Student: The target is ribosomal RNA small subunit methyltransferase Nep1, from Thermoproteaceae.

Target sequence: MILVLAESALELVPKEIWNHPAVLADARRRGKRPGEILLDRARHHPAMRLLADAKRRGRPDIVHQVLLAFQYSLLAKRGLGKAYIHTRDDYVIAVSPEARVPKNYNNFVALIEQLFALGKVPPKGEPLMELYRKDLATLLQELGGVWAVFHESGARKPLSQMGSELLKSVVVVGGFPHGDFQNKWVVEKAAVVYSLGEESLDAAQVICKAVTAAEVAAGLL

Starting minibinder sequence: MKIFLWDYKTKELKEIEVDNLDEALEQLIKYFKEYRNDEDISVFIMSDSNDLVAIDFKDGKPVFEGIKTEEAKKIYKRAKKVLKKQ

Predicted structure:
């Protein structure tokens, strides 16, 4: 199973708000410059009223919870899972199946800030995470040009009927807090569109269910 | 300790370093009297540990945010008390 968390709400604090007191306070507390810290709605909310599309931005906690659910799964431990994080600004984070994601949120944020600064973690030897500029269409084409997507427009199917396909698929899930994909073609050109029902689910819940279905199909559960 | 005047319309920041909370509160009162009817203005008080309290103005009254630490709670309680007298 290859996970693509697409259009994720993950970015460094943009230049427009570097001088805002909420950003200054957070940067100074952590001994960093404003351009070196992750945008986080919980920390920078007053400054974010200056940003376009603010409701879609500054949610690194979503990425953190998704990576905790995926990287510590039986699927990932058995080498059957690979994760990619695609950001709304067309960056990609390739995550090794062997990467141990910090369980503490502040440690996760620091790791991602180092990744943005250095382009890979660790900076020497085999990287566990790599950051590079790539749009979503190019990423999906390099992964084979065929993907499944979880979206509300999809047919509802029992998890028992998804697992074998998910296990062998590139699976796209939205990494944004609400709304829809800005890249409309993600749903329109998907080979399969899945729905987990009419209730809105957090990305981490979608991933837990998708991974469990794939794990059952792989005979790990 | 620092007090900031931020203008969301112009994106201008004025920063004043003060020796203690009493001086910050004196400046806060001046900004409140001048800007209490301007919703594009916010005042921020930053402790020496970089804890931040935001003071917005709505309908001529203060609205507080950023009260997450013990230091921020101390600033908030004092700021609320002095502005209530205005």

Tutor: All structures and binding outcomes here are computational estimates, and none has been measured.

Student: What does Y8F, in a binder loop, do?

Tutor: It is predicted to weaken binding greatly. The tyrosine lies against target H20, R49 and L50, and hydrogen-bonds to H20 and the backbone of P46. With phenylalanine, the binder cannot be placed reliably. Only the hydroxyl is removed, so its hydrogen bonding probably anchors this loop.

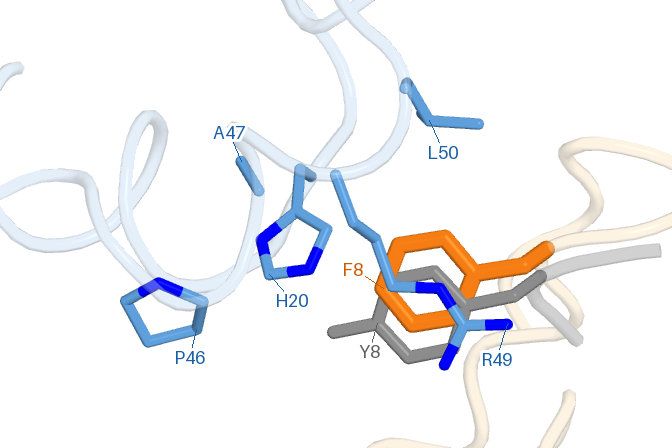
Binder edit Y8F is shown with the old side chain gray, the new one orange, and target H20, P46, A47, R49 and L50 blue. In every panel, a dashed line is a polar contact in that particular model; the description keeps to bonds found in a majority of the models.

Student: And adding a hydroxyl in strand 3, with F44Y?

Tutor: That mutant comes out behind in the prediction. Phenylalanine touches target H20, P21 and P46, while tyrosine gains a hydrogen bond to H20 but loses P46. A purely nonpolar ring seems better suited to these prolines.

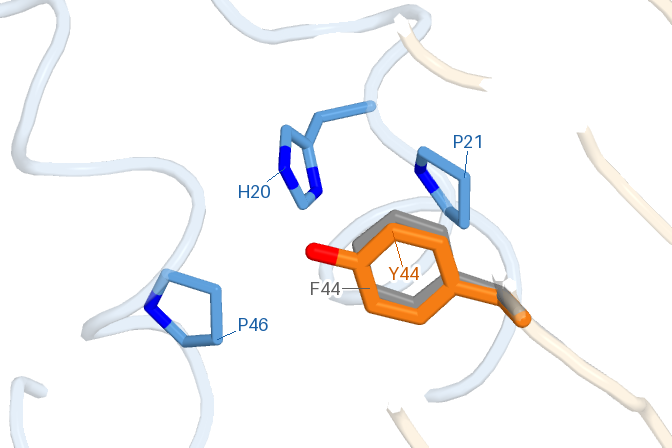
F44Y is shown with target H20, P21 and P46.

Student: What about Y8I?

Tutor: Predicted binding weakens sharply, and the binder's position becomes uncertain. Isoleucine has neither ring nor hydroxyl, so hydrophobicity alone appears insufficient here.

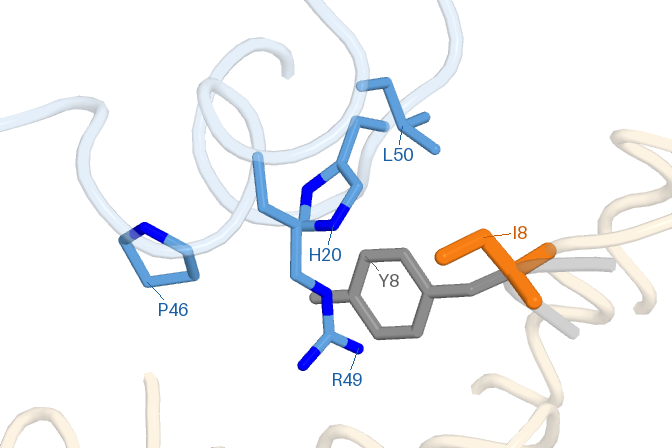
Y8I is shown with target H20, P46, R49 and L50.

Student: And Y8K?

Tutor: It also falls far behind in the prediction, with no dependable placement. Lysine can donate hydrogen bonds, but its flexible, positive side chain may be a poor substitute near target R49. The starting design remains the current lead.

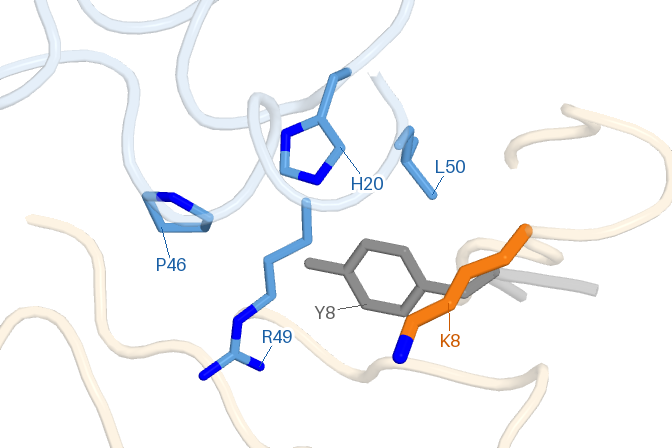
Y8K appears beside target H20, P46, R49 and L50.

Student: How does N50F, in strand 4, fare?

Tutor: It is predicted to strengthen binding and becomes the current lead. Both residues rest against target R28 and R29 and form a backbone hydrogen bond to R29. The ring probably offers those long arginine side chains a broader surface. Elsewhere, binder E65 gains a hydrogen bond to target H45.

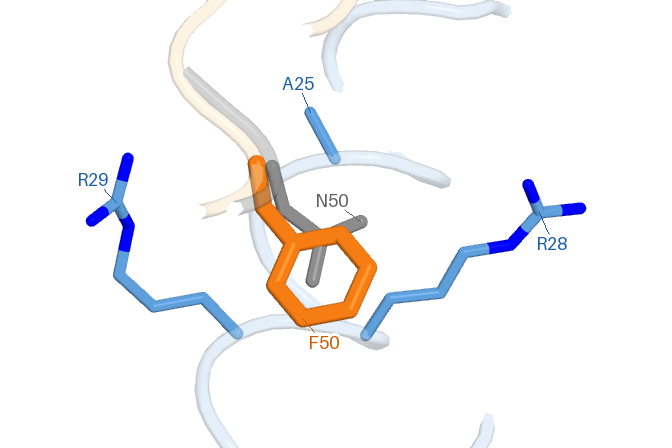
N50F is shown with target A25, R28 and R29.

Student: What about A54E, on the same strand?

Tutor: The prediction is about level, so the edit is not kept. Alanine has no lasting target contact. Glutamate reaches target P46, but the bond from binder E65 to target H45 disappears, perhaps offsetting the gain.

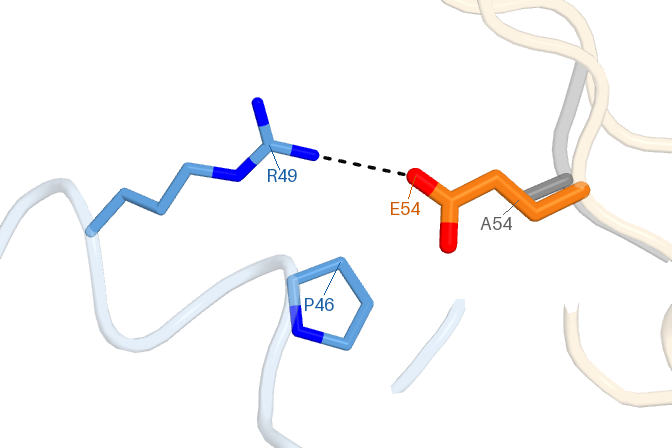
A54E is shown with target P46 and R49.

Student: And K30E, in helix 1?

Tutor: Predicted binding is essentially unchanged. Neither residue keeps contact with the target, which may be why reversing the charge matters little. Binder K30 stays.

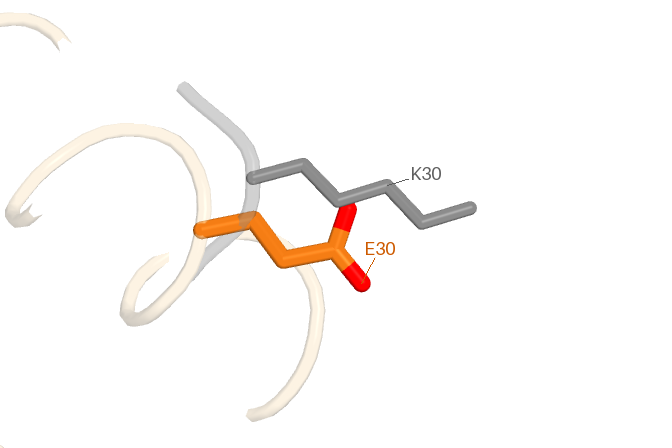
K30E is shown with no target residue close enough to draw.

Student: Suppose I16E in strand 2 comes with K81E in helix 2?

Tutor: The pair comes out ahead in the prediction, and both edits join the current lead. Neither position touches the target steadily, before or after, so contacts do not explain the gain, and neither edit can be credited alone.

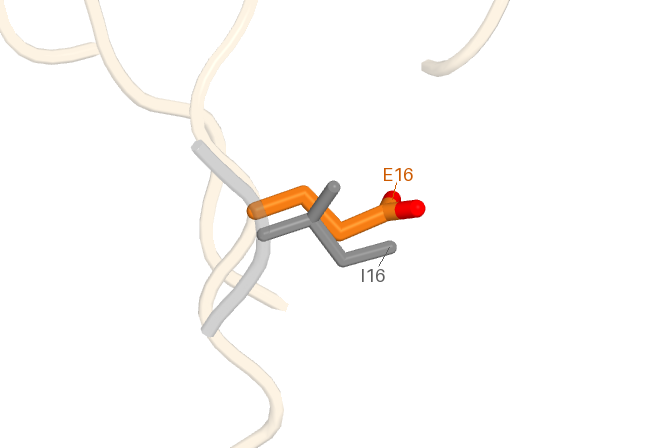
I16E is shown with no target residue in drawing range.

Student: What happens with F4Q, in strand 1, plus F50G?

Tutor: Together they are predicted to weaken binding greatly. Glutamine still touches target P21, as the ring does. Glycine keeps the backbone bond to target R29 but gives up the packing against R28 and R29, and binder E15 loses its salt bridge to target R28. Lost aromatic surface is a plausible cause, though the two effects cannot be separated.

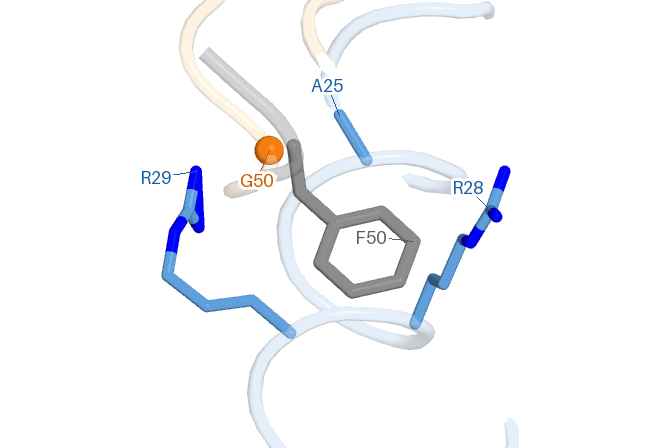
F50G is shown with target A25, R28 and R29.

Student: And W6F, also in strand 1?

Tutor: This edit is predicted to strengthen binding and is carried forward. In the preceding lead, tryptophan touches target N19, H20 and P21, whereas phenylalanine meets H20, P21 and L50. Binder K11 also gains contact with target L50, and binder D40 forms a salt bridge with target R49. The smaller ring may let its neighbors settle more snugly.

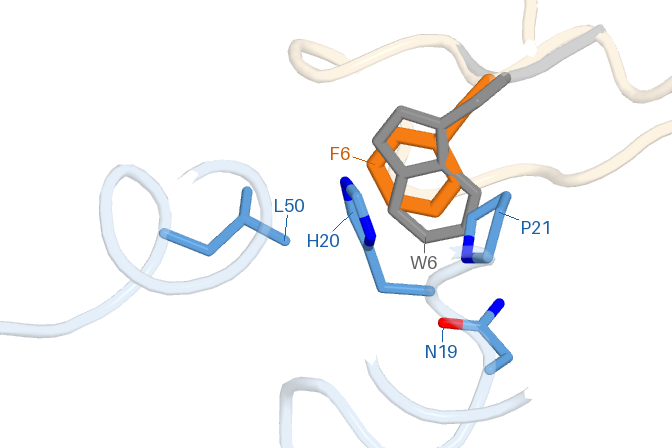
W6F is shown with target N19, H20, P21 and L50.

Student: What does K77E do in helix 2?

Tutor: It roughly ties with the current lead in the prediction and is not adopted. Neither side chain has a stable target contact. The salt bridge from binder D40 to target R49 disappears, suggesting that it is dispensable.

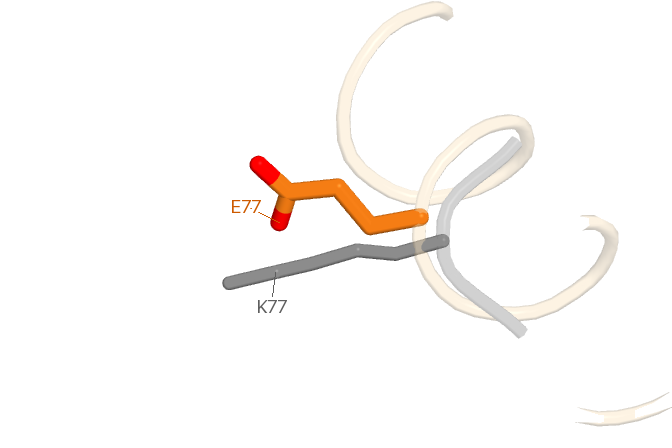
K77E is shown with no target residue near enough to include.

Student: How about the loop edit E39L together with F44V?

Tutor: That mutant lands far behind in the prediction. In the current lead, binder E39 only grazes target R49, while binder F44 sits against target H20, P21 and P46. With both replaced, no reliable bound arrangement emerges. Valine may be too short to fill the ring's space, but E39L could contribute too.

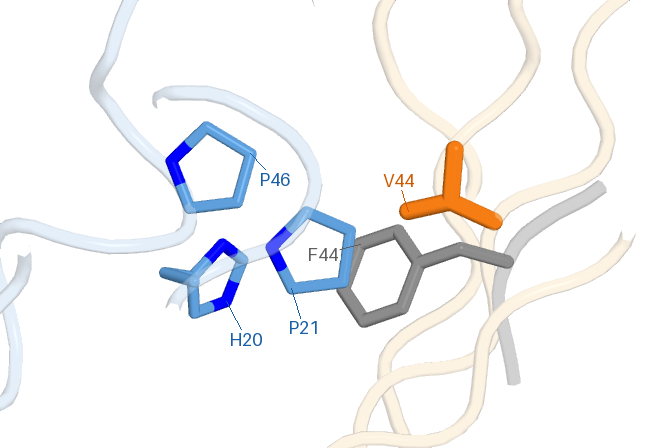
F44V is shown with target H20, P21 and P46.

Student: And F4Y combined with Y8K?

Tutor: Predicted binding is much weaker. Binder Y4 retains target P21 and adds a hydrogen bond to R28, but binder K8 keeps only target L50 among the tyrosine's partners. Binder E65 gains bonds to target H45 and R49, while binder K11, D40 and F44 lose target L50, R49 and P46, respectively. Given its earlier result alone, Y8K is the likelier cause.

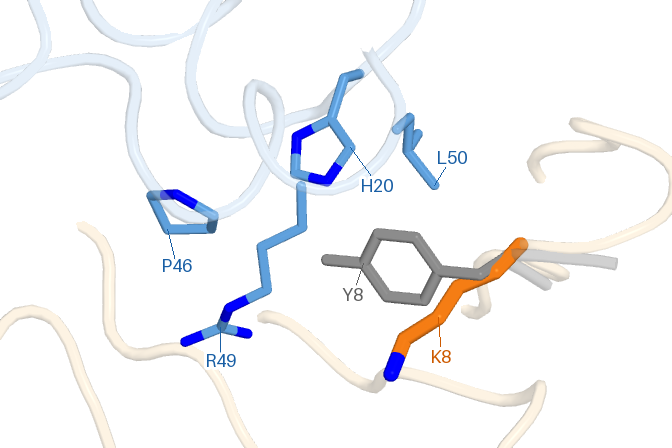
Y8K is shown with target H20, P46, R49 and L50.

Student: What does A54E do now that the current lead has changed?

Tutor: Again the prediction hardly moves, and alanine stays. Glutamate picks up target P46 while binder F44 loses it, which looks like an even trade.

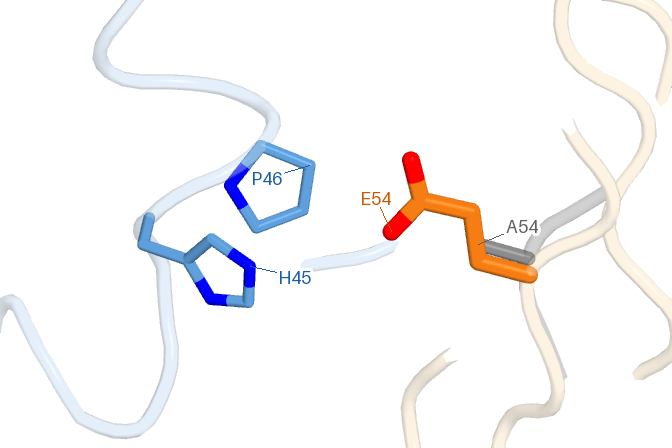
A54E is shown with target H45 and P46.

Student: What about F6H, with M46L in strand 3?

Tutor: They come out far behind in the prediction. Histidine hydrogen-bonds to target H20 and keeps L50, but loses the packing against H20 and P21. Leucine touches target P21 and L24 in place of A25. Binder Y8 loses its hold on target H20, and binder K68 approaches the like-charged target R29. Binder F50 does gain target L24, and binder K2 moves clear of target R28. Histidine may compete with binder Y8 for target H20, but neither edit is tested alone.

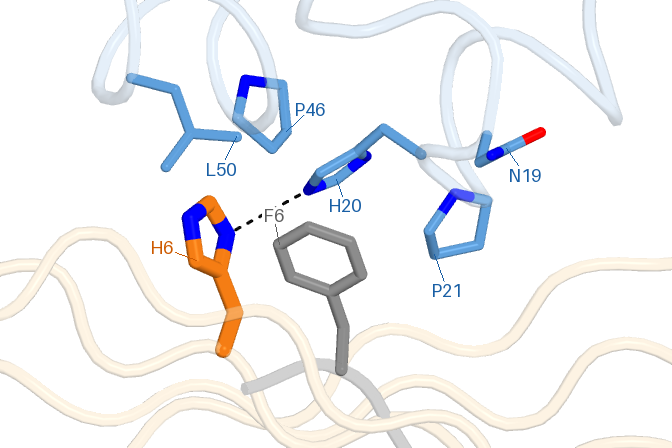
F6H is shown with target N19, H20, P21, P46 and L50.

Student: And L13Y, in strand 2?

Tutor: It is predicted to weaken binding. Leucine touches target P21, whereas tyrosine meets N19. Binder F50 gains target A25, but binder K11 loses its backbone bond to target N19, and the salt bridges from binder E15 and D40 to target R28 and R49 break. The bulkier side chain may shift the sheet.

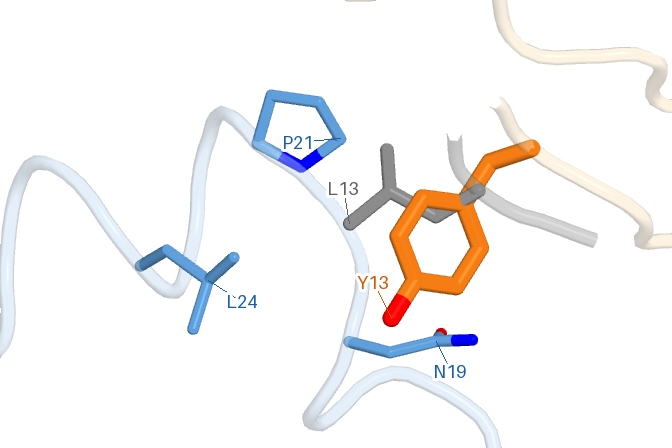
L13Y is shown with target N19, P21 and L24.

Student: Which design is best overall?

Tutor: The one carrying W6F, I16E, N50F and K81E. It comes out far ahead of the start in the prediction, with a confidently modelled interface.

Final sequence: MKIFLFDYKTKELKEEEVDNLDEALEQLIKYFKEYRNDEDISVFIMSDSFDLVAIDFKDGKPVFEGIKTEEAKKIYKRAKEVLKKQ

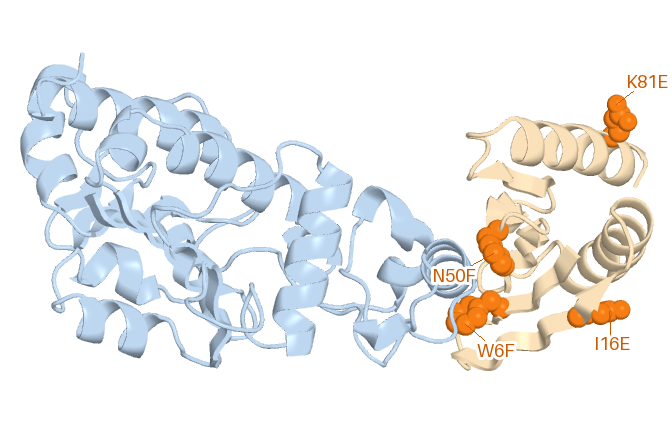
The final complex shows the target in pale blue and the binder in pale orange, with side chains that differ from the start as orange spheres.

Student: So what does this target want from a binder?

Tutor: The predictions favor a largely nonpolar sheet face with a tyrosine beside it. Binder Y8 hydrogen-bonds to target H20 and the P46 backbone, and no tested substitute comes close. Phenylalanine is preferred at binder positions 6 and 44, against target H20 and P21, and at binder position 50, against target R28 and R29.

Binder F4, L13, M46 and L52 complete the nonpolar cover over target P21, A22 and A25. Acidic binder E15 and D40 pair with target R28 and R49, although the latter bridge seems optional. Glutamates at binder positions 16 and 81 are favored together, for unclear reasons.

The predictions argue against replacing binder Y8, putting tyrosine at binder positions 13 or 44, and, on evidence from paired edits only, trading the interface phenylalanines for small or polar residues.